# A nanobody against a HigA family antidote protein

The surface covered by this nanobody was built mainly from helices and their adjoining loops, with aliphatic and aromatic side chains lying among polar ones. It belonged to the target, a HigA family addiction module antidote protein from Pseudomonadota.

Target sequence: MAGGPSACPATPASQNRLARAMCVPPRRINEIVHGQRAITADTALRLAHVLGTSAQFWLGLQADYDLEQARQVDMGGMVKLTG

Starting nanobody sequence: QVQLQESGGGLVQAGGSLRLSCAASERTFSDYAYGWFRQGPGKEREFAAAINRSGSRTYYADSVKGRFTISRDNDKNTVYLQMNSLKPDDTAVYYCAAIASRPEFLLLNQYFYEYWGQGTQVTVSS

Predicted structure:
């Protein structure tokens, strides 16, 4: 090694590396991790490209999470319209 | 802002056991989920285990399921990885990492983790 910071440690801050690879601000990744921002289609496409998955993989996980959070809603006052 | 330090690594014979510890800075320990990742010689870093903020849910890679147990002690601000029935393929540097994830599906992917320890070497001899 030539010394100094040119050595690439195996454990640098992964969120910053991810954000750079996705060409998004690090704040977007941080907000997603902290539950302050949903994974949108744009983010899912970028994640899929960078991490080698489908965009549908990420959108599916987000949708499942959103449904779980939303199931706290009381359905007792609602009326079925089918039938 | 979270500082992580792994300990407990070393040399152990195949079939043996080892317990890794990850000491975290105390102020925000309970706000984080934690994961253990490992990187074997010539391999990419891979997920091994994770535990959510409350400790109520744990996650394991298929390669370690049934042999490794992750736990956390909020009084000691410490995460543990109990490794039983060790195999030579378990030889790796083991890294502790912290994530403030509300969506738990993020816990399995190393690139979402915000804070990382320096790693501790585990060597399993045949």

All structures and binding effects described here were predicted by computation, and none was measured. Residues are numbered sequentially along each chain, without an antibody numbering scheme. Each candidate was made from, and compared with, the best design so far, called the parent. Changes were in the binder's third complementarity-determining region (CDR3) unless noted.

## Phe112Leu

Binder Phe112 rested against target Leu18, Ile29, Val33, Leu47 and Trp58, and hydrogen bonded through its backbone to Gln15. Following Phe112Leu, the complex showed severely impaired predicted binding. The candidate could not be placed reliably on the target. Leucine is hydrophobic but smaller, so this pocket probably needed the bulk and flat face of phenylalanine.

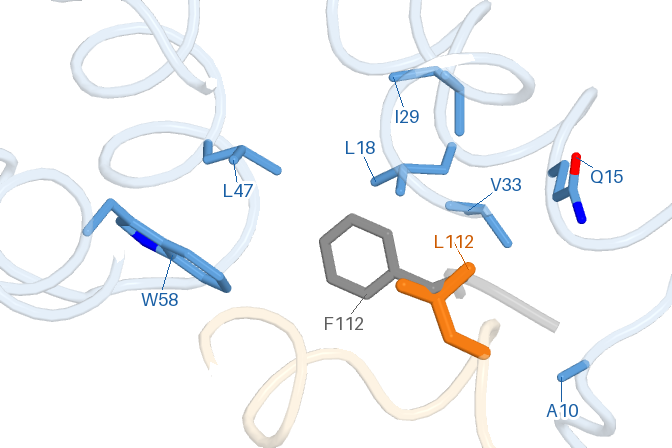
Phe112Leu, with the old side chain gray, the new one orange, and target residues including Leu18, Val33 and Trp58 blue. Dashes in these pictures mark polar contacts in a single prediction; the text goes by what most predictions agree on, which may be fewer bonds.

## Phe105Ile

Binder Phe105 lay against a second patch, formed by target Ile39, Leu61, Gln62 and Tyr65. Introduced into the parent, Phe105Ile produced a loss in predicted binding. No dependable binding geometry emerged. A short, branched side chain may have been unable to span the patch as the ring had.

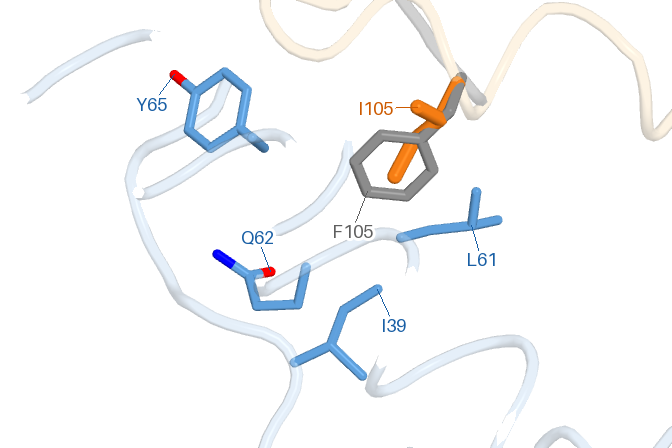
Phe105Ile beside target Ile39, Leu61, Gln62 and Tyr65.

## Phe112His and Glu114Tyr

This candidate altered both binder Phe112, in its hydrophobic pocket, and Glu114, which leaned on target Gln15. Under Phe112His and Glu114Tyr, computed binding was far worse. The arrangement of the complex became uncertain. A polar ring among nonpolar side chains was a plausible cause, but this pair alone could not apportion the loss.

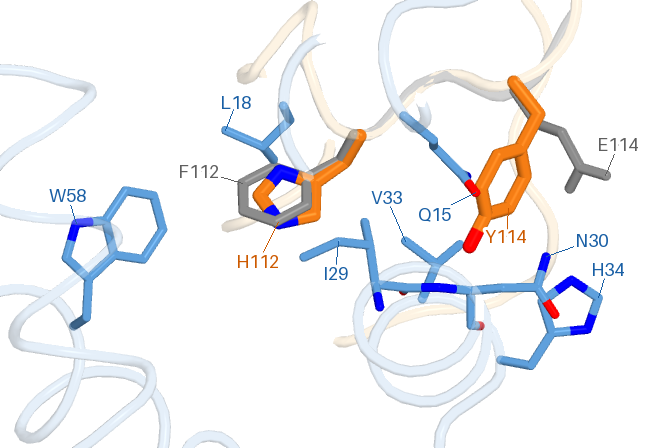
Phe112His and Glu114Tyr laid onto the parent's pose, near target Gln15, Leu18, Val33 and Trp58.

## Ile99Arg and Asn109Thr

Binder Ile99 contacted target Val33, while Asn109 only grazed Leu51 and Trp58. When Ile99Arg with Asn109Thr was set against the parent, the predicted advantage lay with the parent. The candidate lacked a trustworthy pose. Arginine's charge may have suited valine poorly, although neither change was tested separately.

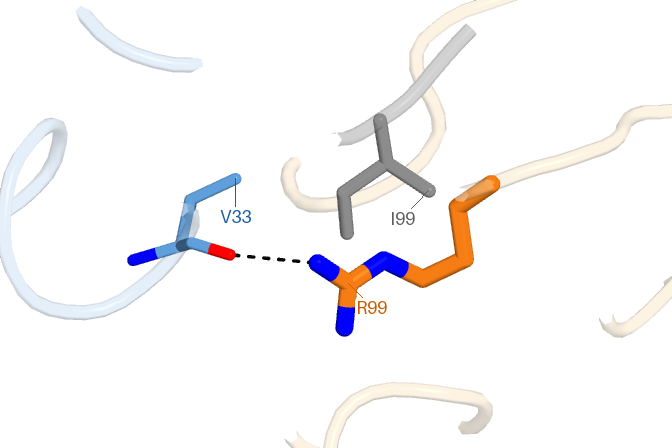
Ile99Arg beside target Val33.

## Pro103Ser

Binder Pro103 sat against target Tyr65. The Pro103Ser candidate was predicted to lose affinity, and its position on the target was unresolved. Proline restrains the backbone and offers a nonpolar surface to aromatic rings, so serine may have cost both loop rigidity and packing.

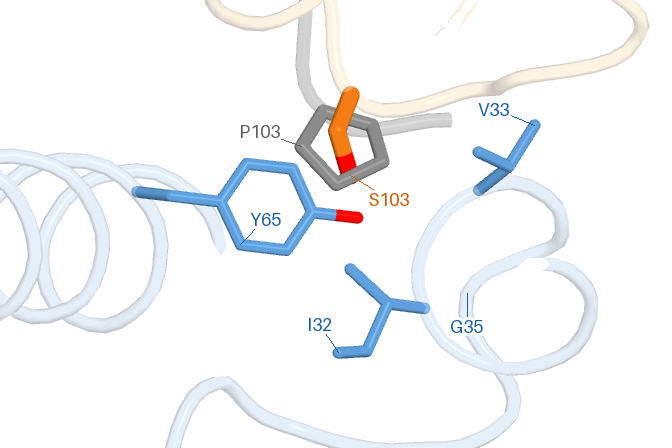
Pro103Ser with target Ile32, Val33, Gly35 and Tyr65.

## Ser101Ala

Binder Ser101 made only glancing contact with target Val33. Following Ser101Ala, the complex showed improved predicted binding. Alanine touched Val33 just as lightly, so the contacts did not explain the gain. Removing a hydroxyl near a nonpolar surface may have helped. This candidate became the parent.

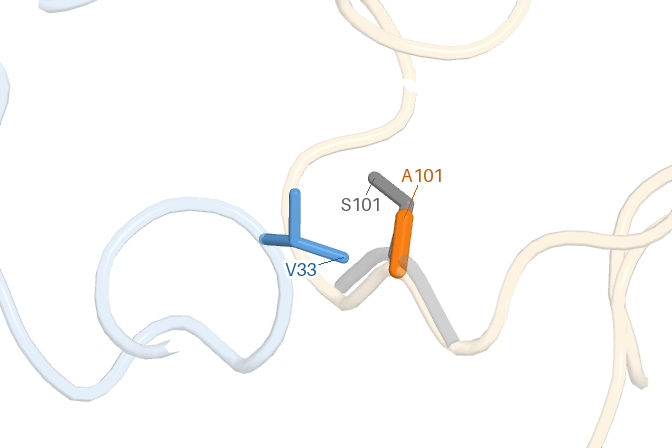
Ser101Ala beside target Val33.

## Phe112His

In the new parent, binder Phe112 contacted target Leu18, Val33, Leu47 and Trp58 and kept its backbone bond to Gln15. Introduced alone, Phe112His produced a large loss in predicted binding, with no reliable pose. Histidine thus needed no accompanying change to do harm. It is aromatic, but its ring is smaller and its nitrogens are costly to bury without hydrogen-bond partners.

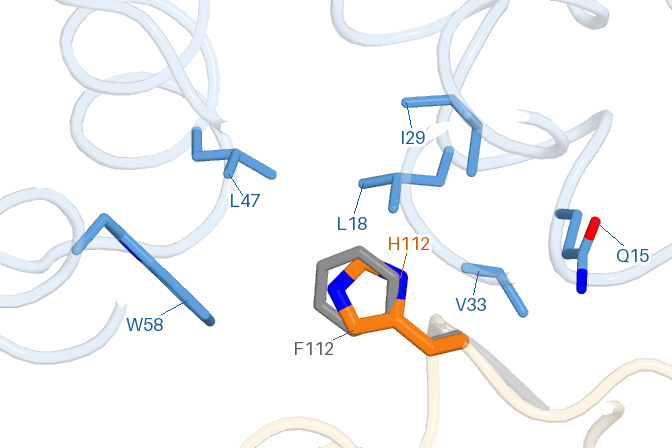
Phe112His laid onto the parent's pose, among target Leu18, Val33, Leu47 and Trp58.

## Ala100Asn and Glu114Asn

Binder Ala100 lay against target His34, and Glu114 against target Gln15. Under Ala100Asn and Glu114Asn, computed binding was better. Asn100 only brushed Val33 and His34, whereas Asn114 stayed against Gln15 and added a hydrogen bond to its backbone. An amide can donate such a bond, which a carboxylate cannot. That may have contributed, but neither change was isolated. Both were carried forward.

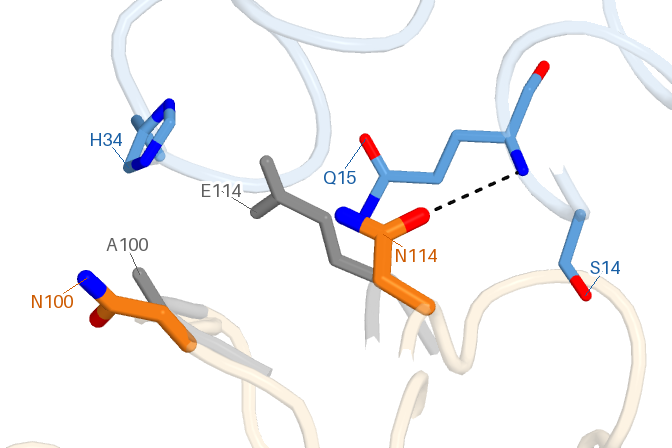
Ala100Asn and Glu114Asn with target Ser14, Gln15 and His34.

## Pro103Ile and Leu106Val

Binder Pro103 now contacted target Gly35 and Tyr65, and Leu106 contacted Ile32 and Val33. Comparing Pro103Ile plus Leu106Val with the parent gave the parent the edge in predicted binding.

Ile103 kept proline's partners and added packing and a backbone hydrogen bond with Val33. Binder Asn100 and Ala101 also gained contacts, but Val106 no longer reached target Ile32, and binder Arg102 lost Gly35. The new contacts may not have compensated for a looser loop or a shorter side chain at 106, two effects this candidate could not separate.

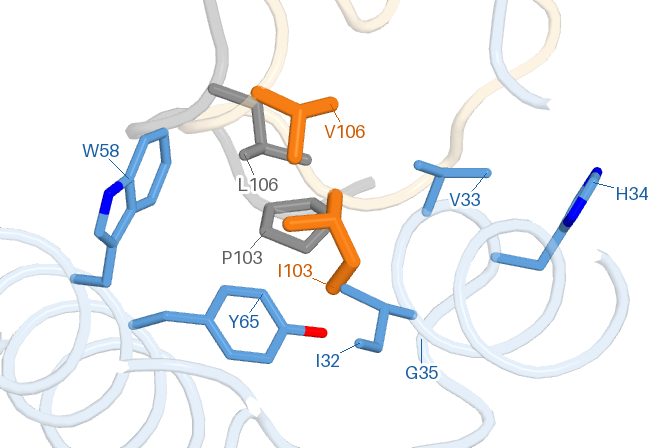
Pro103Ile and Leu106Val with target Ile32, Val33, Gly35 and Tyr65.

## Arg102Leu

Binder Arg102 formed a backbone-to-backbone hydrogen bond with target Val33 and lay along His34 and Gly35. The Arg102Leu candidate was expected to lose affinity. Leucine preserved the bond and the Gly35 contact but lost His34, while binder Asn114 gained a hydrogen bond to target Gln15. Arginine's longer reach across His34 was probably useful.

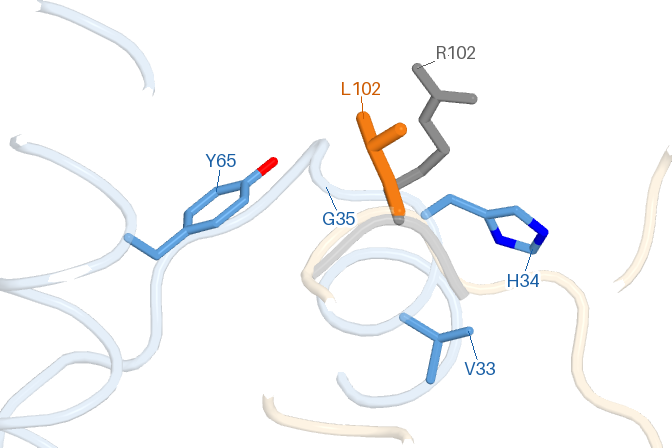
Arg102Leu with target Val33, His34, Gly35 and Tyr65.

## Leu106Phe

Binder Leu106 rested on target Ile32 and Val33. Following Leu106Phe, the complex showed improved predicted binding. The ring kept both partners and reached Ile39, probably covering the hydrophobic surface more fully.

Nearby, binder Asn100 settled against target His34 and hydrogen bonded to it through the backbone. Binder Asn109, Tyr111 and Phe112 lost contact with target Trp58, Leu18 and Ile29, respectively. This candidate became the parent.

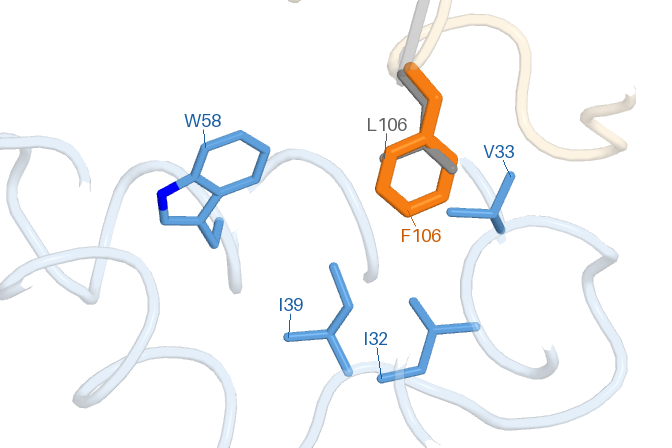
Leu106Phe with target Ile32, Val33, Ile39 and Trp58.

## Phe112His alongside Phe106

Binder Phe112 still sat among target Leu18, Val33, Leu47 and Trp58, with its backbone bonded to Gln15. Introduced into this parent, Phe112His produced a steep loss in predicted binding, and again no credible pose was found. The improvements elsewhere apparently could not offset a smaller, polar ring in this pocket.

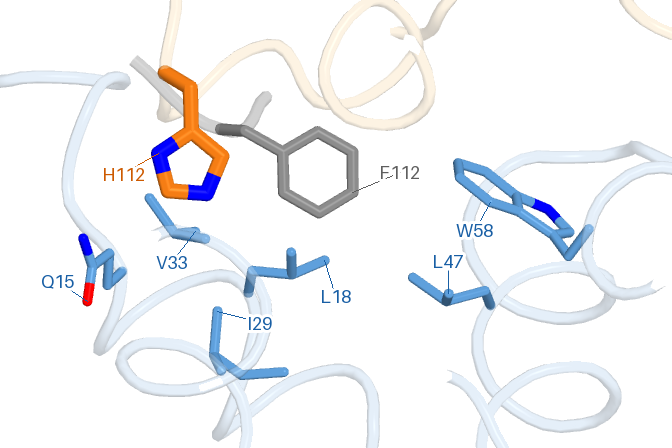
Phe112His among target Gln15, Leu18, Val33, Leu47 and Trp58.

## Tyr113Met

Binder Tyr113 scarcely reached target Ala13 and Ser14. Under Tyr113Met, computed binding was much worse, and the complex had no well-defined arrangement. Such faint contacts did not explain so large a loss. Tyrosine may instead have supported the shape of CDR3 next to Phe112.

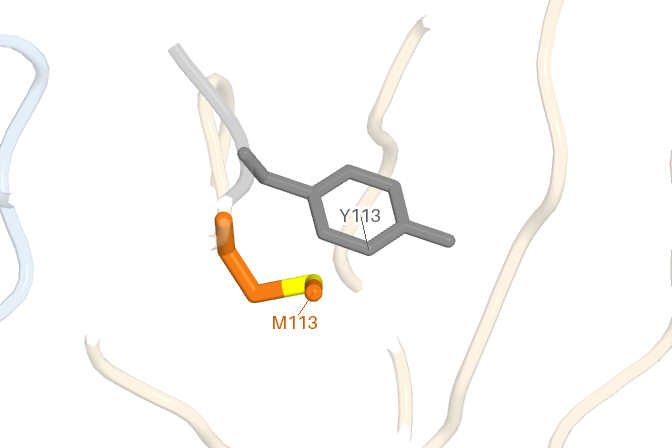
Tyr113Met, with no target residue close enough to be drawn.

## Arg57Lys

Binder Arg57, in CDR2, formed a salt bridge with target Glu68. Between Arg57Lys and the parent, predicted binding was roughly a tie. Lysine kept the positive charge but made no lasting target contact, while binder Phe112 regained target Ile29. The salt bridge may have contributed little, as is common for pairs exposed to water. The parent was retained.

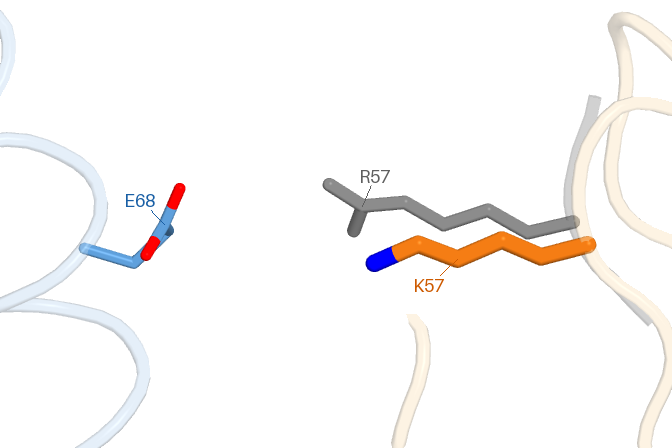
Arg57Lys beside target Glu68.

## Phe105Tyr

Binder Phe105 remained against target Ile39, Leu61, Gln62 and Tyr65. The Phe105Tyr candidate was predicted to lose affinity. Tyrosine kept three of these contacts and exchanged packing on Gln62 for a hydrogen bond to it. That bond may not have repaid the cost of taking a hydroxyl out of water. Together with the isoleucine result, this suggested a preference for a wholly nonpolar ring.

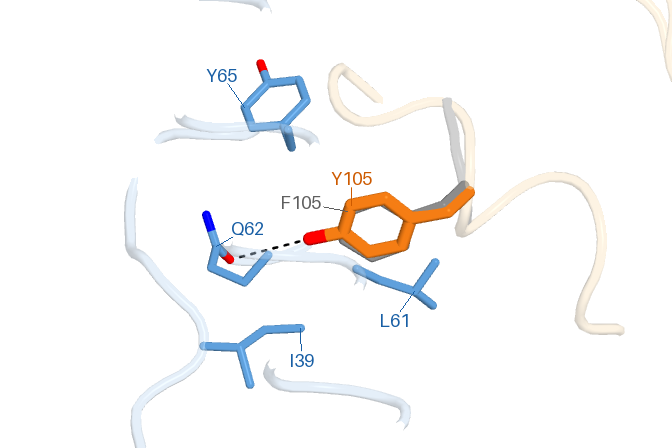
Phe105Tyr with target Ile39, Leu61, Gln62 and Tyr65.

## Tyr113Trp

Binder Tyr113 lay at the fringe of the interface, just touching target Ala13 and Ser14. Following Tyr113Trp, the complex showed impaired predicted binding, though less severely than with methionine. Trp113 gained a backbone hydrogen bond to Ser14, so the contacts did not account for the loss. A larger ring may have only partly reproduced tyrosine's support of the loop.

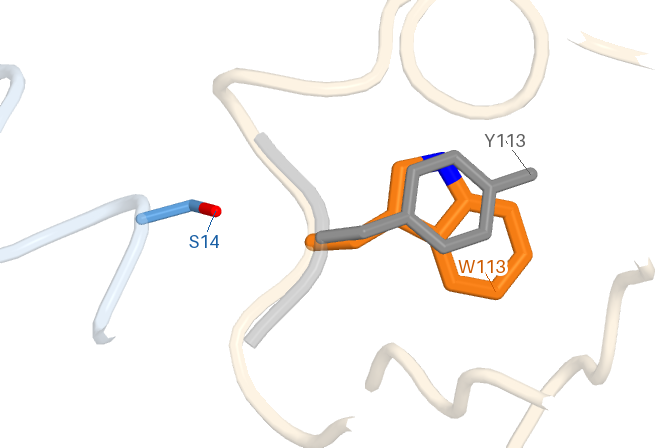
Tyr113Trp beside target Ser14.

## The best design and what this target wants

The best design was the Leu106Phe candidate, which also carried Ser101Ala, Ala100Asn and Glu114Asn. Its predicted binding was far better than that of the starting nanobody, and its interface was modelled with confidence.

Final nanobody sequence: QVQLQESGGGLVQAGGSLRLSCAASERTFSDYAYGWFRQGPGKEREFAAAINRSGSRTYYADSVKGRFTISRDNDKNTVYLQMNSLKPDDTAVYYCAAINARPEFFLLNQYFYNYWGQGTQVTVSS

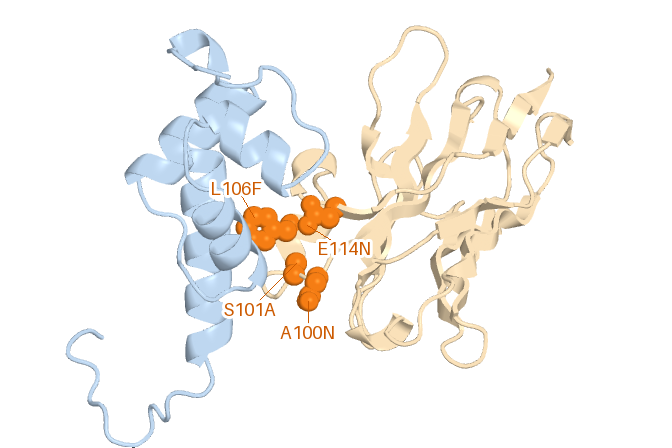
The whole final complex, with the target pale blue, the binder pale orange and side chains that differ from the start as orange spheres.

The predictions favored a CDR3 that presented three phenylalanines. Binder Phe112 occupied the pocket of target Leu18, Val33, Leu47 and Trp58. Phe105 covered target Ile39, Leu61, Gln62 and Tyr65, and Phe106 spanned Ile32, Val33 and Ile39. Around this core, they favored keeping binder Pro103 against target Tyr65, the long Arg102 along His34, and Tyr113 despite its sparse contacts. They also favored a small nonpolar residue at binder position 101 and, as a pair, asparagines at 100 and 114 facing target His34 and Gln15. The salt bridge from binder Arg57 appeared dispensable.

The predictions argued against smaller or more polar replacements for binder Phe105 and Phe112, and against replacing Pro103 or Tyr113. An extra hydrogen bond was not enough to improve computed binding when it came at the expense of nonpolar packing or, possibly, the shape of the loop.